The starting design was a nanobody directed at an archaeal ArnR1-like winged helix-turn-helix domain-containing protein.

Target: MFKKRRIKKDYDAALAEGETGDAEKILKENPWLQDYIEEDDDAEIGFKQICGAIGIMEDELHGPVPIDEVLYCLEMDFSNKMPASELESLLISLEAKNYIKNEAGGYTLTIEGGRICDNYLNKISRELHQELELDSI

Starting nanobody: QVQLVESGGGLVQAGGSLRLSCVVSGSSIGFNTMGWYRQAPGKQRELVAAIILRVATAYVDSVKGRFTISKDNAKKTVYLQMNSLKPEDTADYFCNLKNLNDPDVDVWGQGTQVTVSS

Co-folded model of the target and the binder:
């Protein structure tokens, strides 16, 4: 079980329900949580996951990534299922930010998109190691 | 809801190979974090190998270079290729599914026995 991620979920739920006292207690008992609650909103996490998916699939396909492959990777590897129309809108935003390029055959990461991808995947790998040490029983 | 079914265990001589499979069924949430654990008689369950996002892997030191975890998203299957098997690898092997987005997801299979004879 991902214990830190459960604690974060409980904190977010308390805030969403207006239970500020419960949220404050969770934060007091888990001071590491402060670094997590001020980093990214859902839209920024989505952008990082899309960059991650394109990076993974670009390596696998050895070339530009069609939108269907991005959708599939998001669903199967990131547990982030979304309609194609939503992904198209996010891809337009990422392209405008110069994180991806739309080429014949699909999308590729720019240098800056690649940095976002690598930073995100490295963070997930570190969190995996930390949580697995707690679940080795 | 979500079920994990392991297969591929059995009796094998030391130095041999086995390939374990774990099929995920009934899930609509994807399977981004998969692991193999093992438990020998009288011992605690230990992590053997884990895979996330098909690129991040972890192995217990005793199996590094001998075991390989992989996944096939199309088949919803996770594999453990076990080479150069040793008697100390004898255990029940369990597949585990976790989810980075939903920490309530923590699903275990029923296990498959691996017995390595000397």
């Amino acid at each position: 079980m991902f214990k830190k991620r459960r604690i974060k979920k409980d904190y977010d739920a308390a805030l969403a329900e207006g239970e500020t006292g419960d949220a404050e207690k969770i934060l007091k008992e888990n001071p590491w949580l402060q670094d997590y609650i001020e980093e990214d909103d859902d839209a920024e996490i989505g952008f990082k996951q899309i960059c991650g998916a394109i990076g993974i699939m670009e390596d696998e396909l050895h070339g530009p990534v069609p939108i269907d492959e991005v959708l599939y990777c998001l669903e199967m590897d990131f547990s982030n299922k979304m309609p194609a129309s939503e992904l198209e809108s996010l891809l337009i935003s990422l392209e405008a930010k110069n994180y991806i390029k739309n080429e014949a055959g699909g999308y590729t990461l720019t240098i800056e998109g690649g940095r976002i991808c690598d930073n995100y995947l490295n963070k997930i790998s570190r969190e995996l190691h930390q949580e697995l040490e707690l679940d080795s029983i | 809801q979500v079920q994990l079914v392991e297969s591929g265990g059995g009796l094998v001589q030391a130095g041999g190979s086995l390939r374990l499979s774990c099929v995920v069924s009934g899930s609509s949430i994807g399977f981004n974090t998969m692991g193999w654990y093992r438990q020998a008689p009288g011992k605690q369950r230990e992590l053997v190998a884990a895979i996330i996002l098909r690129v991040a892997t972890a192995y217990v030191d005793s199996v590094k270079g001998r075991f390989t975890i992989s996944k096939d998203n199309a088949k919803k299957t996770v594999y453990l290729q076990m080479n150069s098997l040793k008697p100390e690898d004898t255990a029940d092997y369990f597949c585990n599914l976790k989810n980075l987005n939903d920490p309530d997801v923590d699903v275990w299979g029923q296990g498959t026995q691996v017995t390595v004879s000397s």

Numbering is sequential along each chain rather than by an antibody scheme. Nothing was measured: the structures were computed, and every effect on binding reflects a prediction model's judgment of the interface.

The nanobody sat on a mostly helical surface. CDR1 lay against target F2, M76 and D77, while CDR2 reached target F78, I124, L128 and H129. Binder R54 formed salt bridges with target E60 and D77, and framework K71 also paired with that aspartate. CDR3 covered the target's N-terminus, with binder D102 and D104 facing target K9 and R6. Each variant was made from, and compared with, the best design so far, called the template.

## Position 58

Changing A to V at position 58 made the nanobody more likely to bind, by the model. Both CDR2 side chains touched target H129, but valine offers more nonpolar surface. The pose also shifted: binder F31 left target M76 for target A53 and I56, and binder R54 lost its salt bridges. This variant became the template.

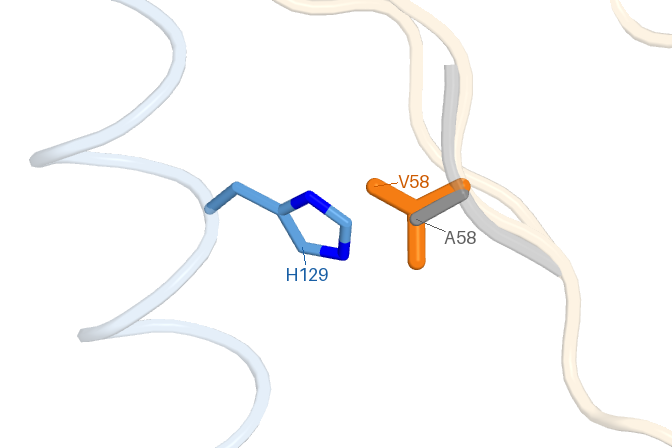
A to V at position 58 beside target H129, with the old side chain gray, the new one orange and target residues blue. Throughout, dashed lines are the polar contacts of just the one model drawn; the text follows the consensus of the predictions, so the two can differ.

## Positions 31, 100 and 106

The combination of F to D at position 31, L to Q at position 100 and D to F at position 106 was predicted to be very harmful. No reliable pose emerged, and the template stayed. Binder F31 had nestled among target I56, M57, C73 and F78, next to D77. An aspartate probably suited that oily, partly acidic site poorly, though the other mutations may have contributed.

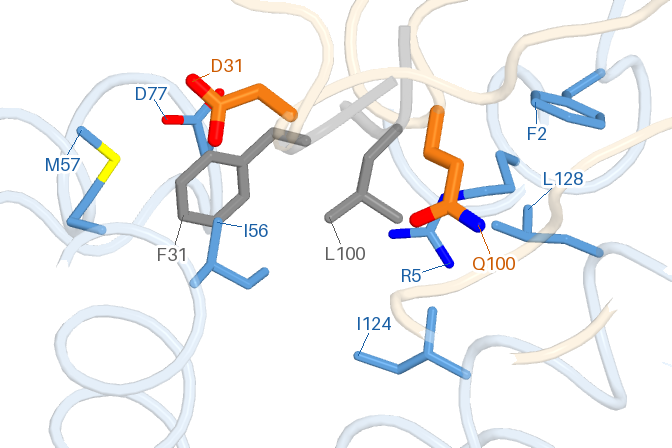
F to D at position 31 and L to Q at position 100, overlaid on the earlier pose near target F2, R5, I56, M57 and D77.

## Positions 29, 31 and 56

With I to F at position 29, F to I at position 31 and A to I at position 56, the model found binding far more likely. Binder A56 had only grazed target S125, whereas isoleucine lay against target L121, I124 and S125. In the shifted pose, binder I31 kept only target F78, and binder F29 hardly reached the target. Better cover of the hydrophobic helix face is a plausible but unisolated cause. All three mutations were carried forward.

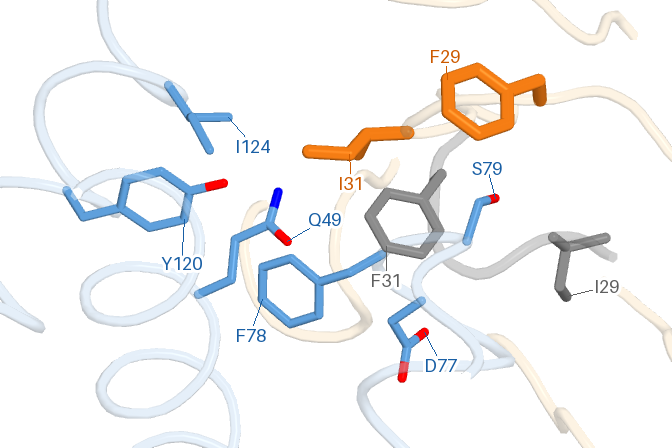
F to I at position 31 and I to F at position 29, with target D77, F78, S79 and I124.

## Positions 30 and 100

Pairing G to N at position 30 with L to I at position 100 was predicted to do serious harm. Binder G30 had made a backbone hydrogen bond to target S79, while asparagine rested on target M76 instead. Binder I100 traded target I124 for L128, and the pose moved, parting binder I31 from target F78. New polar contacts apparently did not compensate, and neither mutation was kept.

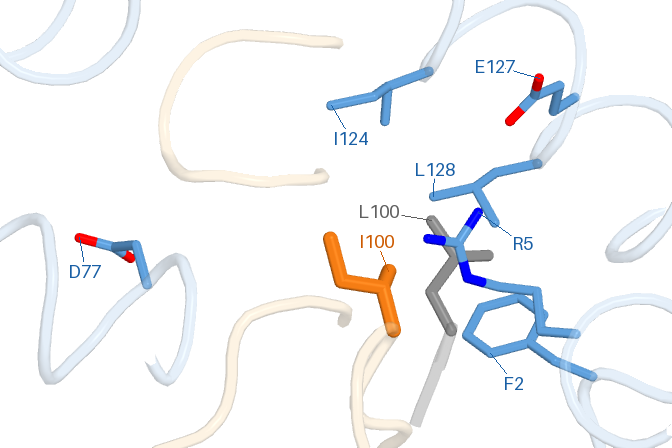
L to I at position 100 among target F2, R5, I124 and L128.

## Positions 56 and 104

A variant with I to V at position 56 and D to P at position 104 was much less likely to bind, by the model. The shorter valine lost the grip on target L121, I124 and S125, and proline could not replace the salt bridges to target R6 and K9. Either loss might explain the displaced pose. The template was unchanged.

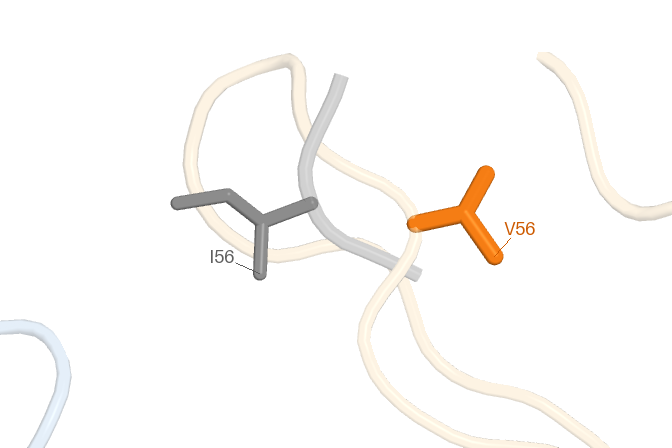
I to V at position 56, with no target residue near enough to draw.

## Positions 33, 52 and 53

Together, T to I at position 33, I to P at position 52 and L to I at position 53 were predicted to be strongly harmful. Binder residue 33 exchanged target F2 for E131, and residue 53 lost target I124. Proline still touched target I124 and L128, but it restricts the backbone and may have strained CDR2. The variant was dropped.

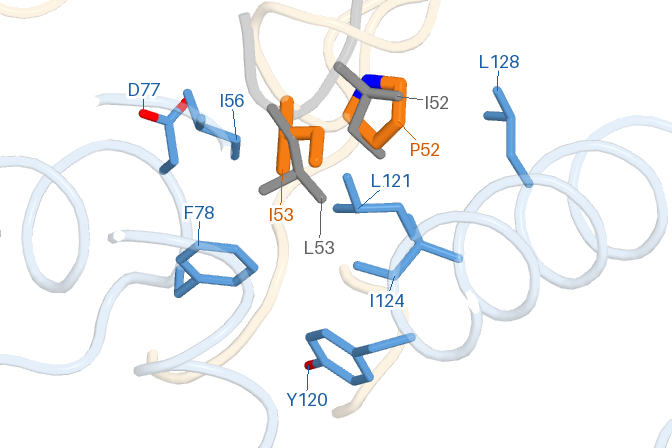
L to I at position 53 and I to P at position 52, near target D77, F78, I124 and L128.

## Position 33

On its own, T to I at position 33 was predicted to be harmless, though no improvement. Isoleucine again kept target L128 and swapped F2 for E131. The previous variant's decline therefore probably involved position 52, 53 or both. The template retained threonine.

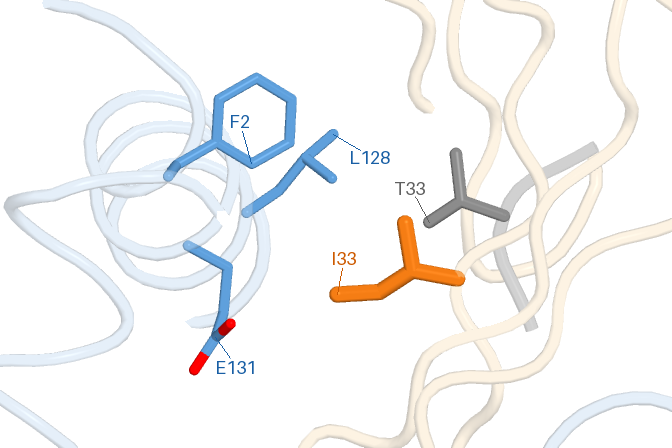
T to I at position 33 with target F2, L128 and E131.

## Positions 98 and 100

The model rated K to I at position 98 plus L to W at position 100 as helpful. Binder L100 had touched target F2 and I124. The broad tryptophan ring added target R5, E127 and L128, and the backbone hydrogen bond to R5 survived. Binder I98 covered target M1 and F2 as lysine had, without bringing a charge to those nonpolar residues. Either could account for the gain, and both entered the template.

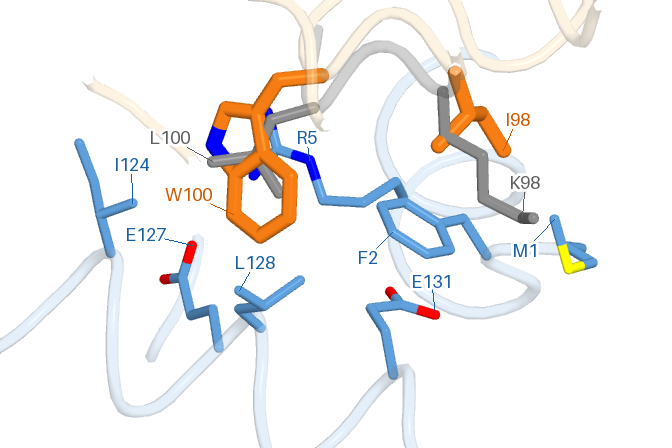
L to W at position 100 and K to I at position 98, against target M1, F2, R5, I124 and L128.

## Positions 102 and 106

Binding became far less likely, by the model, after D to L at position 102 and D to S at position 106. Binder D102 had paired with target K9, while D106 had only brushed target M1. Neither replacement held a contact, and the pose shifted. Removing two acids near the basic target helix was the likely cost, so both aspartates stayed.

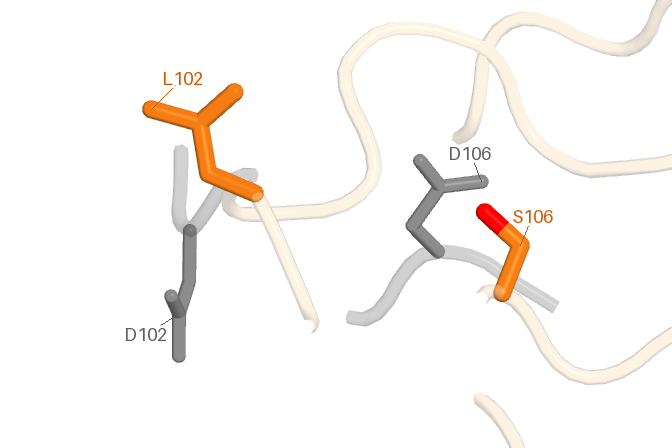
D to L at position 102 and D to S at position 106, with no target residue close enough to show.

## Position 58 again

Swapping V to M at position 58 left the nanobody about as likely to bind, by the model. Methionine kept target H129 and L132 but lost L128, suggesting some tolerance for hydrophobic shape here. Valine remained in the template.

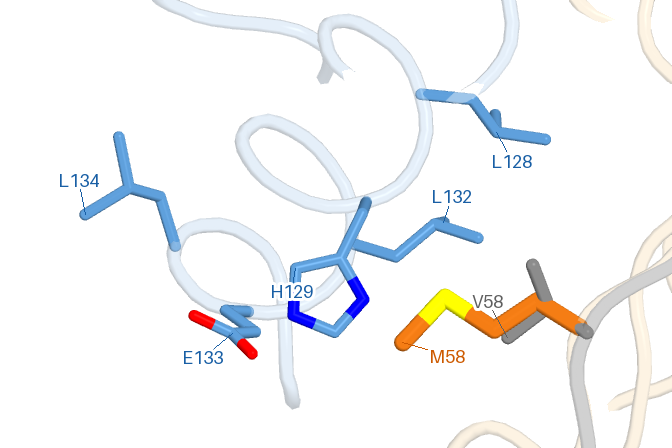
V to M at position 58 near target L128, H129 and L132.

## Positions 50 and 56

The pair of A to Q at position 50 and I to L at position 56 was predicted to be severely harmful. The model could not place the nanobody with confidence. Glutamine may have crowded target L132, which alanine just reached, or leucine's different branching may have fitted target L121 and I124 poorly. Both mutations were discarded.

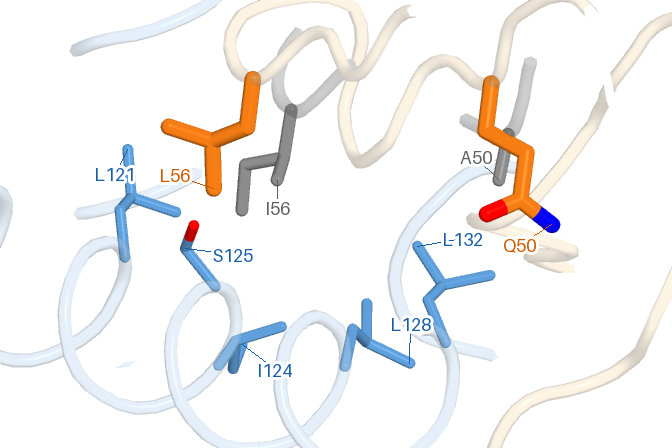
I to L at position 56 and A to Q at position 50, with target L121, I124, S125 and L132.

## Positions 28 and 98

Combining S to G at position 28 with I to F at position 98 made binding much less likely, by the model. No dependable pose remained to explain why. Phenylalanine might have been too bulky against target M1 and F2, and glycine might have loosened CDR1 near target S79. The template stood.

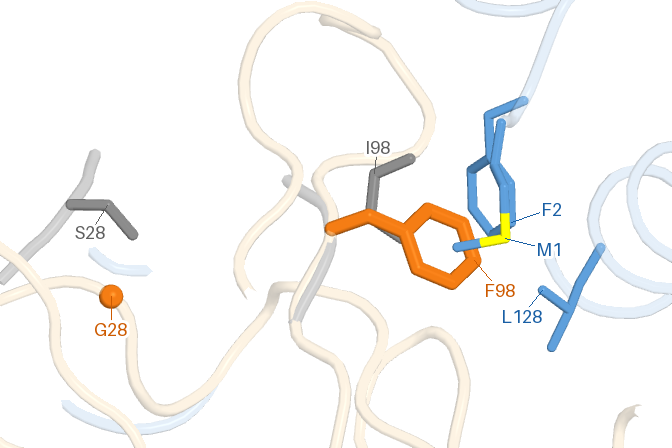
I to F at position 98 and S to G at position 28, overlaid on the earlier pose by target M1, F2 and L128.

## Position 33 again

The single mutation T to S at position 33 was predicted to be very harmful. Threonine had touched target F2, but serine, one methyl group smaller, made no lasting contact. The pose shifted, and binder I31 lost target F78. Since isoleucine had been tolerated on an earlier template without touching F2, the position seemed to need branched bulk more than that particular contact. Threonine was kept.

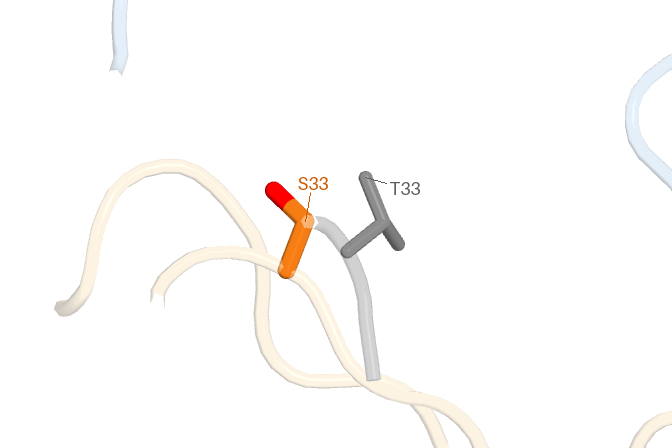
T to S at position 33, with no target residue within drawing range.

## Positions 52, 98 and 100

Introducing I to A at position 52, I to K at position 98 and W to L at position 100 was predicted to be harmful. Alanine scarcely reached target I124 and L128, and leucine gave up the tryptophan's contacts with target F2, R5 and L128. Lysine found a salt bridge to target D135 but sat near the like-charged target R5. Thinner hydrophobic packing probably mattered, and the template was retained.

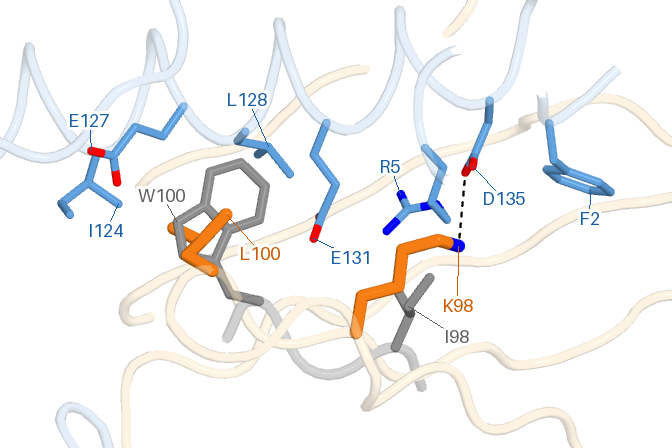
W to L at position 100 and I to K at position 98, among target F2, R5, I124, E131 and D135.

## Positions 33, 53 and 104

By the model, T to G at position 33, L to V at position 53 and D to S at position 104 left the nanobody far less likely to bind. Glycine lost target F2, valine kept target F78 but not D77, and serine gave up the salt bridges to target R6 and K9. The pose moved, with no single mutation clearly responsible, and none was adopted.

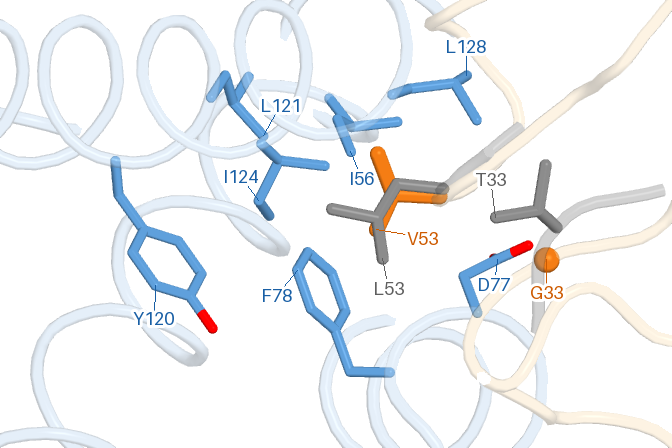
L to V at position 53 and T to G at position 33, near target D77, F78, I124 and L128.

## The resulting design

The best design carried F29, I31, I56, V58, I98 and W100 in place of the starting residues. It was predicted to be far more likely to bind than the start, with a confidently modelled interface.

Final nanobody: QVQLVESGGGLVQAGGSLRLSCVVSGSSFGINTMGWYRQAPGKQRELVAAIILRVITVYVDSVKGRFTISKDNAKKTVYLQMNSLKPEDTADYFCNLINWNDPDVDVWGQGTQVTVSS

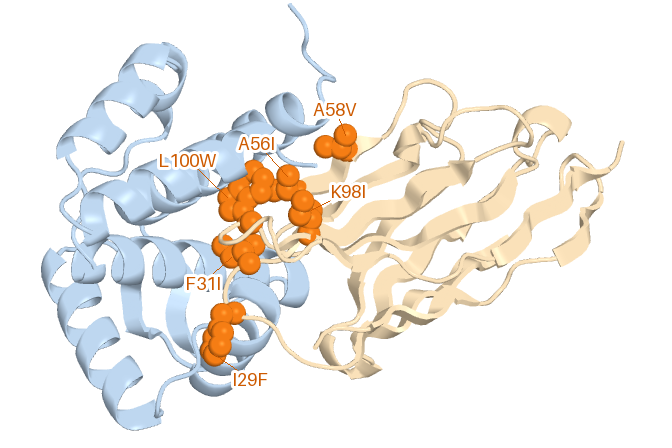
The final complex, with the target pale blue, the binder pale orange and the mutated side chains as orange spheres.

## What the target wants

The predictions favored hydrophobic cover along target L121, I124, L128 and L132, supplied by binder I52, I56 and V58, with methionine acceptable at 58. Binder I31 and L53 covered target F78. At the target's N-terminus, the preferred pair was binder I98 against M1 and F2, with binder W100 spanning from F2 and R5 to I124 and L128. Binder position 33 did best with a branched side chain, threonine or isoleucine.

The favored designs also matched the surrounding charges. Binder D102 and D104 faced target R6 and K9, binder R54 paired with target E60 and D77, and binder K71 joined it at D77.

The predictions argued most directly against serine at binder position 33. Removing the CDR3 acids, placing an acid at 31, shrinking or reshaping 52, 53 or 56, and enlarging 50 or 98 also looked unfavorable, though these were tested only alongside other mutations.